# Reading a Binding Site One Mutation at a Time: A Minibinder Against a DUF4143 Domain-Containing Protein

A tryptophan in a loop marks one edge of this site, offering a broad aromatic face and a backbone that can hydrogen-bond. Beside it run helices lined with leucine and phenylalanine, dotted with lysine and glutamate. The target is a DUF4143 domain-containing protein; the binder is a 94-residue minibinder. Every structure and every outcome here comes from a structure prediction model, and none has been measured in an assay.

Target: MPKIYINDSGLASNLVSFSSDTGKFMENLVFLELKKKELAGISEVYYWKDYQSKEIDFVVREDLRIKQLIQVTHANARDEIEKREIKTLLKASKELACKNLLVITWDYEDEESTEGKKIKFIPL

Starting binder: SLIKKIYKKYRGSKNPEGVQILLFFIYAFERNDEEIREIILEAFSRFGEDIFPEAEELLREAAKDLGISEKEAEKMLSSLKKIREEYLRRRAAQ

Structure prediction before any mutation:
Amino acid sequence: MPKIYINDSGLASNLVSFSSDTGKFMENLVFLELKKKELAGISEVYYWKDYQSKEIDFVVREDLRIKQLIQVTHANARDEIEKREIKTLLKASKELACKNLLVITWDYEDEESTEGKKIKFIPL
Amino acid sequence: SLIKKIYKKYRGSKNPEGVQILLFFIYAFERNDEEIREIILEAFSRFGEDIFPEAEELLREAAKDLGISEKEAEKMLSSLKKIREEYLRRRAAQ
């Protein structure tokens, strides 16, 4: 069964690394917001990886529960978001019992229902 | 949206460390967020080099090229210099 991976040094090193890769830059900003909440004692941030090496960029835990699953992708339209990103998010939702599914995009905002679950798309 | 504009301006920069500090500073400044500022200070206090002067120069360049008023640019520069002074204080205490 996949486990939430705690990689504090790997996640923290993102703050000091500049990348010309837009997806990585987006991940750095999302991590900064999540780290702020973690330092305030509100939540904890992790990443998730399954047996097939599919990943969720951020897993947010609050009060002993997985509160939010976050994918980060450089996308400006729905068709630029790979199907596997959504499939992995839905798989992690089921395995972690978390219905709060978020995709951070560059410039695409929407909300859709898939497999009875709502996925929010919010620009950076 | 200033952070996206600065990111696009400096994607190919030869000074990536200065760009990273600038980006996080602009993010914290736009949000008027002391906690984000503290995270920046803590993350960069571990560097051995003082790269804040490079970020200040990049900020001056960006303010000119992006049409930021002199008043706003001075406000941002003053804030960035204040962050650098605290960075230097923390480095000296190590």
């Amino acid at each position: 069964m996949p486990k939430i991976y705690i990689n504090d040094s790997g996640l923290a090193s993102n703050l000091v690394s500049f990348s010309s890769d837009t997806g990585k830059f987006m991940e750095n900003l999302v991590f900064l917001e999540l780290k702020k909440k973690e330092l305030a004692g509100i939540s904890e941030v992790y990443y998730w990886k399954d047996y097939q090496s599919k990943e969720i960029d951020f897993v947010v835990r609050e009060d002993l529960r997985i509160k939010q699953l976050i994918q980060v992708t450089h996308a400006n339209a729905r068709d630029e978001i790979e199907k596997r990103e959504i499939k992995t998010l839905l798989k992690a939702s089921k395995e972690l019992a978390c219905k709060n599914l978020l995709v951070i995009t560059w410039d695409y905002e929407d909300e859709e229902s898939t497999e009875g679950k709502k996925i929010k798309f919010i620009p950076l | 949206s200033l952070i996206k504009k600065i990111y696009k301006k400096y994607r190919g920069s030869k000074n990536p460390e200065g760009v990273q500090i600038l980006l996080f500073f602009i993010y914290a400044f736009e949000r008027n967020d002391e906690e984000i500022r503290e995270i920046i200070l803590e993350a960069f206090s571990r560097f051995g080099e003082d790269i804040f002067p490079e970020a200040e120069e990049l900020l001056r360049e960006a303010a000119k090229d992006l049409g930021i008023s002199e008043k706003e640019a001075e406000k941002m520069l003053s804030s960035l210099k204040k962050i650098r002074e605290e960075y230097l204080r923390r480095r000296a205490a190590q």

The tryptophan is target Trp106. Each mutant below is compared with the parent, the best design so far.

## 1. Tyr10Arg, Asp33Asn and Phe47Tyr

Can three scattered positions change together? In the parent, binder Tyr10 (helix 1) lightly touches target Phe18, Asp33 (a loop) forms a salt bridge with target Lys36, and Phe47 (helix 3) packs against target Val16. The triple mutant is predicted to strongly destabilize the complex, so the parent stays. The model finds no placement it trusts, leaving no new contacts to read. Neutral Asn33 cannot form the salt bridge, which may contribute, but the three mutations are not separated.

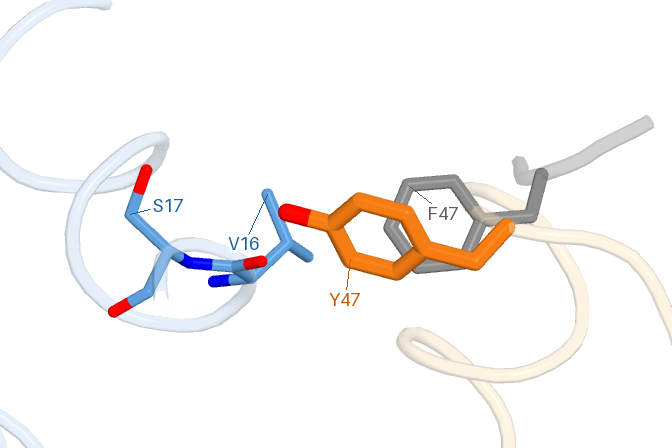
Phe47Tyr laid onto the parent's pose, with the old side chain gray, the new one orange, and target Val16 and Ser17 blue. Here and below, any dashes link polar atoms that lie close in one sampled model; the text counts only contacts that most of the models share.

## 2. Lys8Glu

Does the charge at position 8 matter beside the tryptophan? Lys8, in helix 1, packs on target Trp106. Reversing its charge is computed to be roughly neutral, and the parent is kept. Glu8 only grazes Trp106, so this contact probably contributes little by itself.

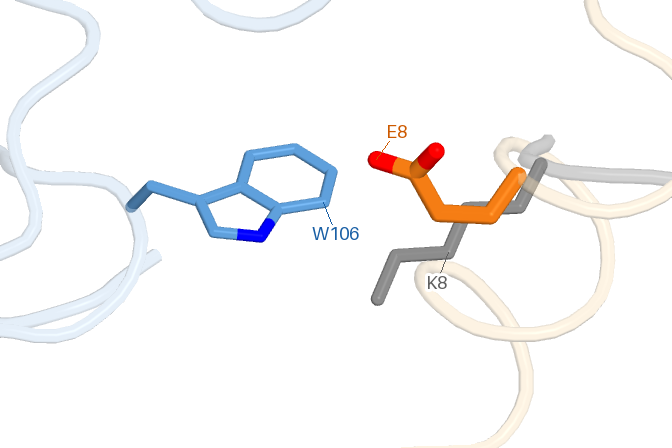
Lys8Glu beside target Trp106.

## 3. Lys4Ile and Tyr7Lys

What if helix 1 swaps a lysine for a nonpolar residue and a tyrosine for a lysine? The side chain of Lys4 hydrogen-bonds to the backbone of target Trp106 and packs on Trp106 and Leu124. Tyr7 packs on target Phe18, Thr22, Phe25 and Trp106, and hydrogen-bonds to Thr22 and to the backbone of Ser19, Ser20 and Thr22. The double mutant is computed to be highly unfavorable; the parent remains. No reliable pose emerges. Ile4 cannot hydrogen-bond through its side chain, and Lys7 lacks an aromatic ring; either loss could matter.

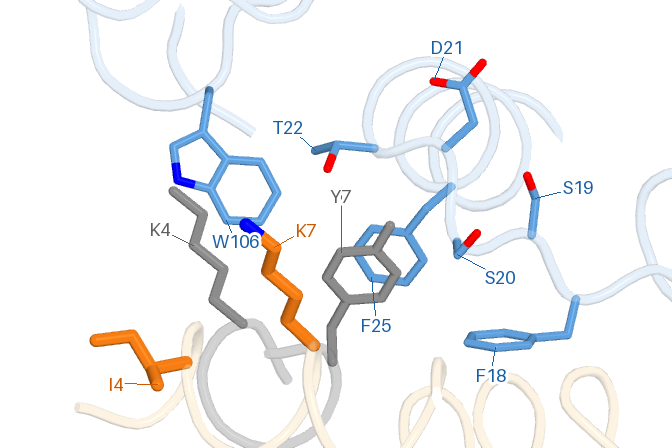
Tyr7Lys and Lys4Ile laid onto the parent's pose, near target Phe18, Ser19, Ser20, Asp21, Thr22, Phe25 and Trp106.

## 4. Lys4Leu and Arg11Met

Can greasy side chains replace two positive ones? Lys4 has the Trp106 and Leu124 contacts just described, while the side chain of Arg11, in the loop after helix 1, hydrogen-bonds to the backbone of target Ser20. Together the mutations are predicted to destabilize the complex severely, and the parent holds. Again the binder has no dependable placement. Neither Leu nor Met can replace these side-chain hydrogen bonds, a plausible shared cause, though the pair cannot be split.

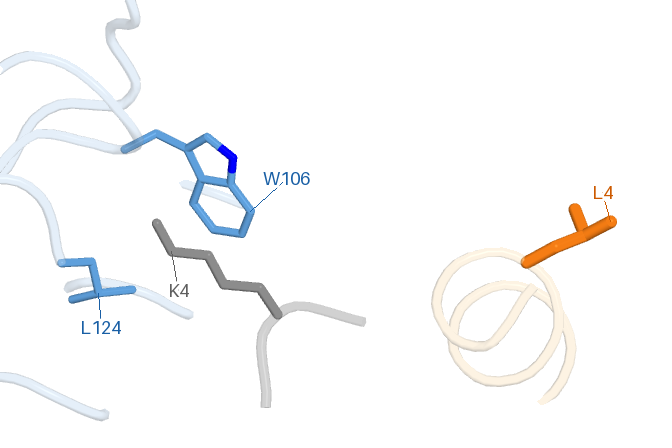
Lys4Leu laid onto the parent's pose, near target Trp106 and Leu124.

## 5. Ile3Met, Ile36Leu and Ile39Leu

Does the shape of a nonpolar side chain matter if its character is kept? Ile3 (helix 1) packs on target Phe25 and Leu29; Ile36 and Ile39 (helix 3) both pack on Leu32 and Lys36, with Ile39 also reaching Leu39. This triple mutant is computed to be clearly favorable and becomes the new parent. Met3 keeps Phe25, Leu36 keeps Leu32, and Leu39 keeps all its contacts. Ala43 gains target Leu11, while Arg31 loses its salt bridge with Glu33 and Lys8 its packing on Trp106. The contact list does not explain the gain; a better fit of the reshaped nonpolar side chains is one possibility.

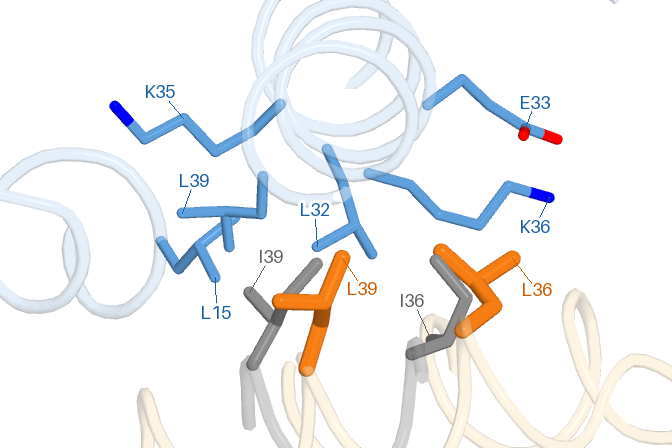
Ile39Leu and Ile36Leu near target Leu15, Leu32, Glu33, Lys35, Lys36 and Leu39.

## 6. Tyr7Phe, Glu17Phe and Tyr27Met

Are the tyrosine hydroxyls needed? Tyr7 hydrogen-bonds to target Thr22, side chain and backbone, and packs on Phe18, Thr22, Phe25 and Trp106. Tyr27, in helix 2, packs on target Leu29 and Glu33 and hydrogen-bonds to Glu33. Glu17 has no steady contact. The mutant is predicted to destabilize the complex by a wide margin, so the parent is unchanged. The pose is not trustworthy. Phe7 and Met27 both lack a hydroxyl, so lost hydrogen bonds are a reasonable suspicion, but Glu17Phe could also contribute.

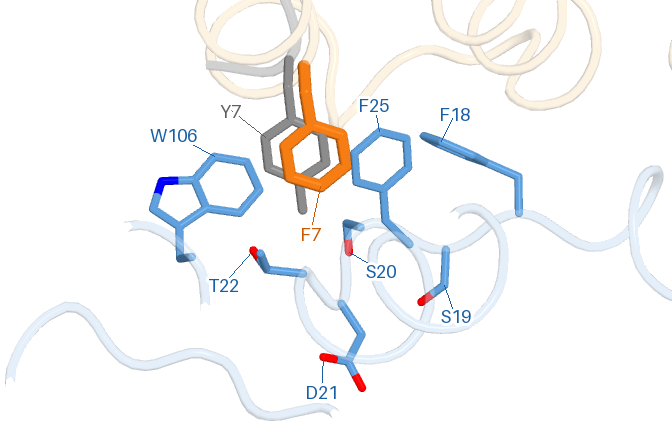
Tyr7Phe near target Phe18, Ser19, Ser20, Asp21, Thr22, Phe25 and Trp106.

## 7. Leu23Ala

Is a large side chain needed where helix 2 meets two phenylalanines? Leu23 packs on target Phe18 and Phe25. Trimming it to alanine is predicted to stabilize the complex plainly, and the mutant becomes the parent. Ala23 still packs on Phe25. Around it, Gln20 gains Phe25 and Arg11 a hydrogen bond to Thr22, while Tyr7 loses Phe18 and its Thr22 hydrogen bonds. With gains and losses mixed, the best inference is that less bulk lets the neighbors settle differently.

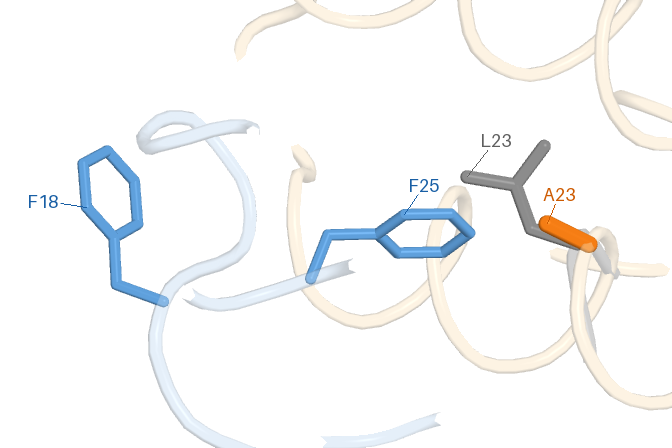
Leu23Ala near target Phe18 and Phe25.

## 8. Ile21Thr and Phe47Lys

Can the far end of helix 3 take a charge? Phe47 now packs on target Ala12 and Val16; Ile21, in helix 2, has no steady contact. The double mutant is computed to be neither favorable nor unfavorable to any clear degree, and the parent is retained. Lys47 keeps Val16 but drops Ala12, and Thr21 still touches nothing steadily. The carbon chain of lysine can plausibly cover part of what the ring did.

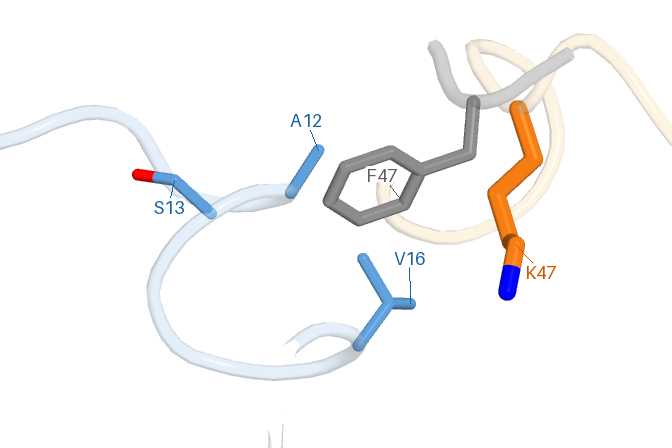
Phe47Lys near target Ala12, Ser13 and Val16.

## 9. Lys8Asp, Gln20Met and Glu35Ile

What happens when three polar positions change at once? Lys8 barely reaches Trp106. The side chain of Gln20 hydrogen-bonds to target Asn28 and to the backbone of Leu15 and Ser17, and packs on Phe25. Glu35 packs on target Lys36. This mutant is computed to be very unfavorable; the parent stands. No confident arrangement remains to inspect. Met20 cannot make Gln20's hydrogen bonds, and Ile35 removes a negative charge near Lys36; the blame cannot be divided.

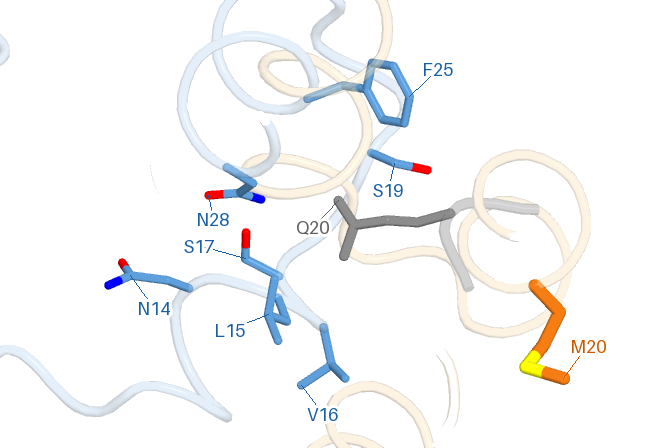
Gln20Met laid onto the parent's pose, near target Asn14, Leu15, Val16, Ser17, Ser19, Phe25 and Asn28.

## 10. Ser13Lys and Tyr87Val

Can residues away from the interface matter? Ser13 lies in the loop between helices 1 and 2, Tyr87 in helix 5, and neither has a steady target contact. The pair is predicted to stabilize the complex, a plain gain, and it is carried forward as the new parent. Lys13 and Val87 also make no steady contact. Elsewhere, Tyr7 regains a hydrogen bond to Thr22 and Asp33 its packing on Lys36, while Gln20 loses its bond to the Leu15 backbone. These shifts do not show why the pair helps.

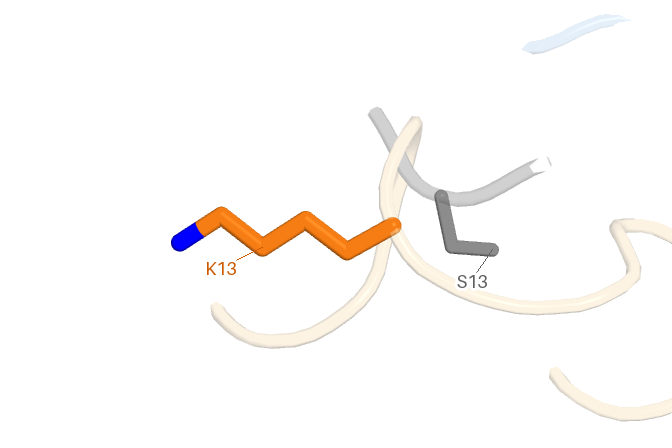
Ser13Lys, with no target residue close enough to be drawn.

## 11. Arg11Lys, Lys14Leu and Phe25Val

Will a lysine serve where an arginine sits, with two neighbors changed as well? Arg11 hydrogen-bonds to the backbone of target Ser20 and packs on that residue. Lys14 and binder Phe25 have no steady contacts. The mutant is predicted to destabilize the complex strongly, leaving the parent in place. Lys11 keeps the hydrogen bond but not the packing; Tyr7 loses its bond to Thr22 and Asp33 its packing on Lys36. The contacts do not reveal which mutation is responsible.

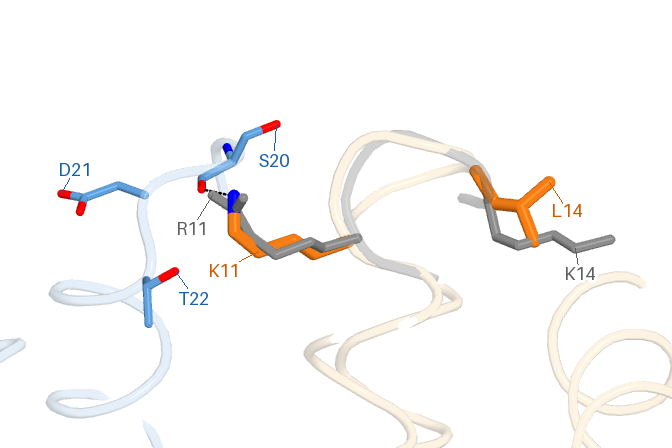
Arg11Lys and Lys14Leu near target Ser20, Asp21 and Thr22.

## 12. Ala43Tyr and Ile83Lys

Does a larger side chain in helix 3 buy anything? Ala43 packs on target Leu11, and Ile83, in helix 5, touches nothing steadily. The result is computed to be about neutral, so the parent remains. Tyr43 spreads over Leu11, Leu15 and Leu32, and Phe47 gains Val16. The extra contact earns no clear predicted benefit, perhaps because other costs offset it.

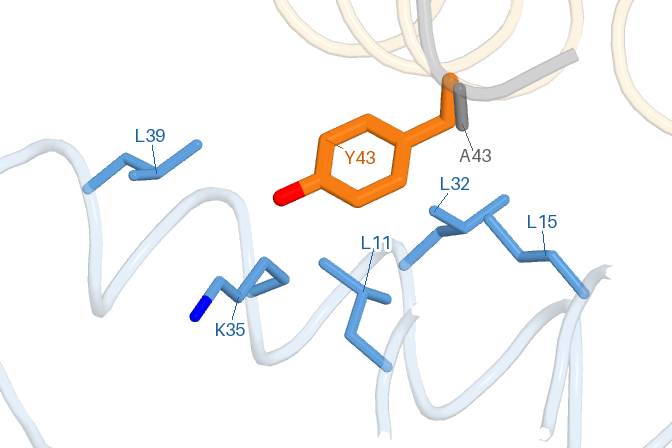
Ala43Tyr near target Leu11, Leu15, Leu32, Lys35 and Leu39.

## 13. Lys14Leu and Phe24Ser

How much rests on the phenylalanine in the middle of helix 2? Phe24 packs on target Phe25, Asn28, Leu29 and Leu32; Lys14 has no steady contact. The double mutant is computed to be plainly unfavorable, and the parent is kept. Ser24 only brushes Phe25 and Leu29. A small polar side chain covers little nonpolar surface, a likely reason, although Lys14Leu is present too.

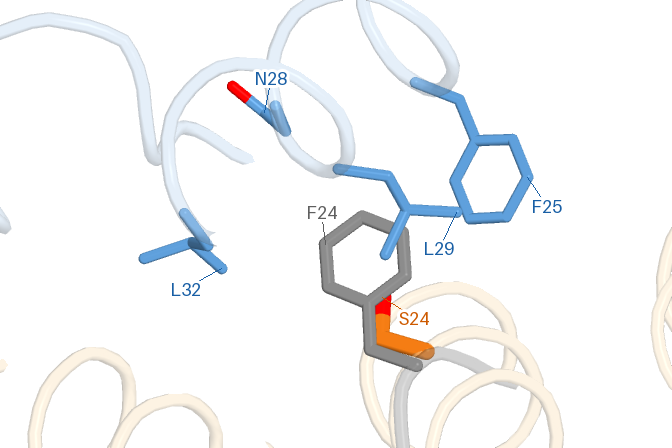
Phe24Ser near target Phe25, Asn28, Leu29 and Leu32.

## 14. Lys14Leu, Asn15Pro and Gln20Glu

Can glutamate stand in for glutamine beside two loop changes? Gln20 packs on target Phe25 and hydrogen-bonds to Asn28; Lys14 and Asn15 make no steady contact. The triple mutant is predicted to destabilize the complex heavily, and the parent survives. Glu20 keeps both contacts and adds Phe18, but Pro16 loses Phe18 and Leu36 loses Glu33. The added negative charge may be unwelcome, yet three mutations share the result.

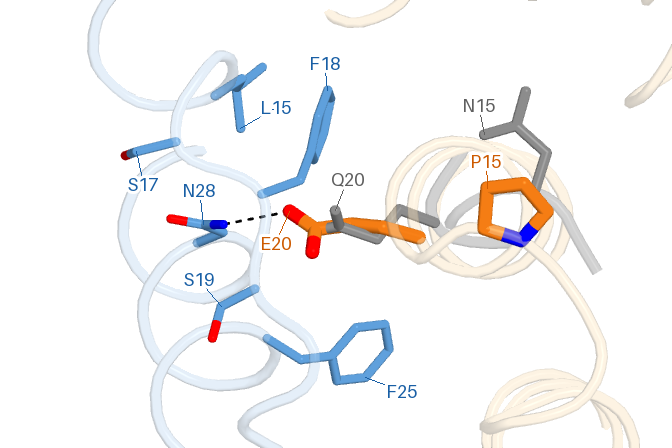
Gln20Glu and Asn15Pro near target Leu15, Ser17, Phe18, Ser19, Phe25 and Asn28.

## 15. Lys14Leu and Gln20Glu

What if the proline is left out? The starting contacts are those of the previous trial. This version, too, is computed to be strongly unfavorable, so the parent does not change. Glu20 packs on Phe18 and Phe25 and hydrogen-bonds to Asn28 and the Ser19 backbone, yet Tyr7 loses its bond to Thr22 and Pro16 its packing on Phe18. Asn15Pro is therefore not needed for the large loss, but Gln20Glu and Lys14Leu remain entangled.

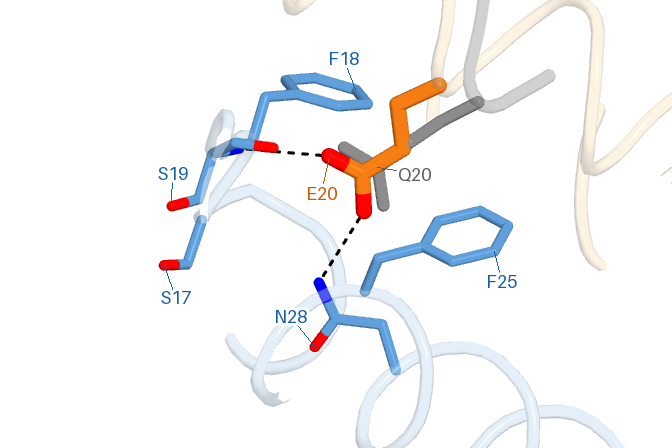
Gln20Glu near target Ser17, Phe18, Ser19, Phe25 and Asn28.

## 16. Arg11Lys and Asn15Pro

Can the loop take a lysine and a proline together? Arg11 holds the Ser20 backbone and packs on Ser20, while Asn15 has no steady contact. The pair is predicted to leave stability about where it was, and the parent stays. Lys11 now only skims Thr22, and Pro15 touches nothing steadily. The Ser20 contact thus seems dispensable, at least in this combination.

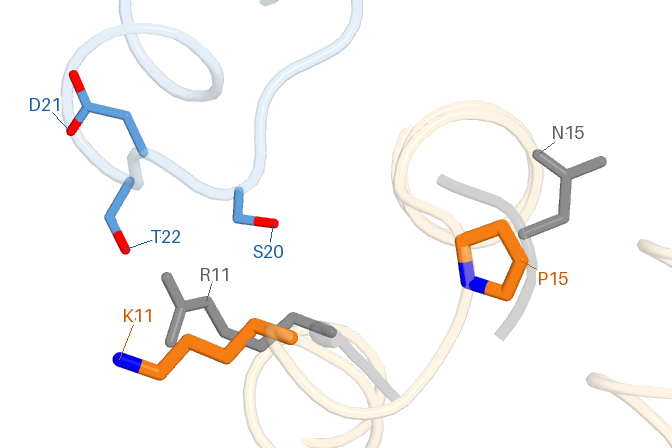
Arg11Lys and Asn15Pro near target Ser20, Asp21 and Thr22.

## 17. Phe24Ser

What does the serine do without Lys14Leu? Phe24 still covers target Phe25, Asn28, Leu29 and Leu32. Alone, the mutation is predicted to destabilize the complex greatly; the parent is unaltered. The model can no longer place the binder with confidence. Losing a large aromatic side chain from a nonpolar patch is the likely reason, and here no second mutation shares the blame.

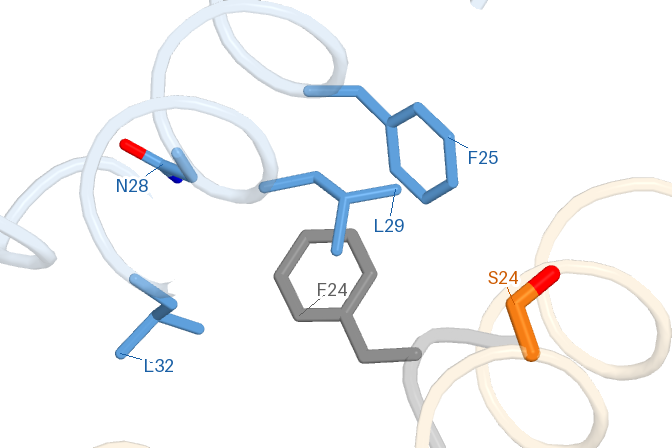
Phe24Ser laid onto the parent's pose, near target Phe25, Asn28, Leu29 and Leu32.

## 18. Asn15Pro

And the proline without Arg11Lys? Asn15 has no steady target contact. By itself, Asn15Pro is computed to be deeply unfavorable, and the parent is retained. Pro15 just touches Ser20, while Tyr7 loses its bond to Thr22, Lys8 its packing on Trp106 and Pro16 its packing on Phe18. Proline restricts the backbone, which may disturb the loop, but the contacts do not explain why pairing it with Arg11Lys is neutral.

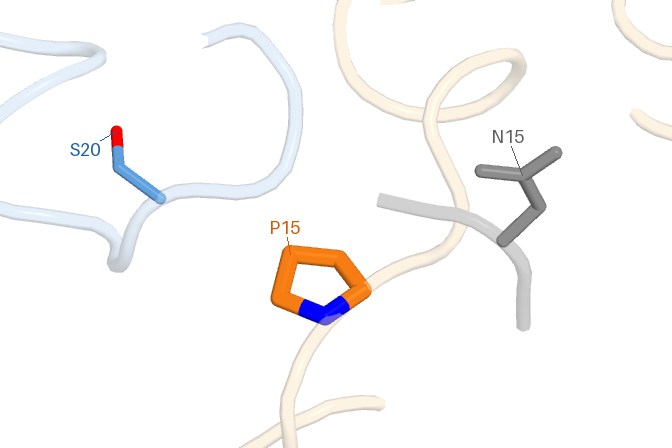
Asn15Pro, with the old binder laid onto the new pose, near target Ser20.

## What this target wants from a binder

The best design is the parent from trial 10, carrying Ile3Met, Ser13Lys, Leu23Ala, Ile36Leu, Ile39Leu and Tyr87Val. It is predicted to be far better than the starting design.

Final binder: SLMKKIYKKYRGKKNPEGVQILAFFIYAFERNDEELRELILEAFSRFGEDIFPEAEELLREAAKDLGISEKEAEKMLSSLKKIREEVLRRRAAQ

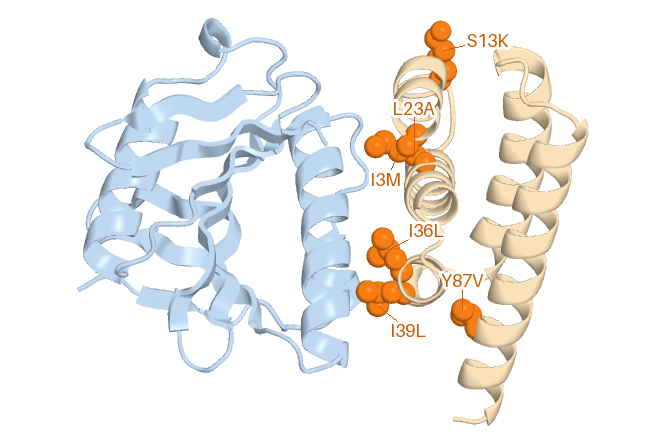
The whole final complex, with the target pale blue, the binder pale orange, and side chains that differ from the start as orange spheres.

The predictions favor a large aromatic side chain at position 24, against target Phe25, Leu29 and Leu32; this is the clearest lesson, since serine fails there even alone. Nearby, position 23 favors small alanine. Nonpolar Met3, Leu36 and Leu39 suit the target's phenylalanine and leucines, though they were tested only as a set.

At the Trp106 edge, the predictions favor keeping Lys4, which can hydrogen-bond to the backbone, and Tyr7, which offers both a ring and a hydroxyl. Gln20, Tyr27 and Asp33 also look worth keeping for their polar contacts. Every replacement at these five positions came with other mutations, so this advice is tentative.

Some positions look more forgiving: 8 accepts glutamate, and 43 and 47 accept tyrosine and lysine in neutral pairs. Arg11 is less certain, since lysine is neutral in one combination and part of a large loss in another.

Avoid a lone proline at position 15, and be wary of Lys14Leu, which appears only in unfavorable combinations. Finally, look beyond the interface: the Ser13Lys and Tyr87Val pair helps in the predictions without touching the target.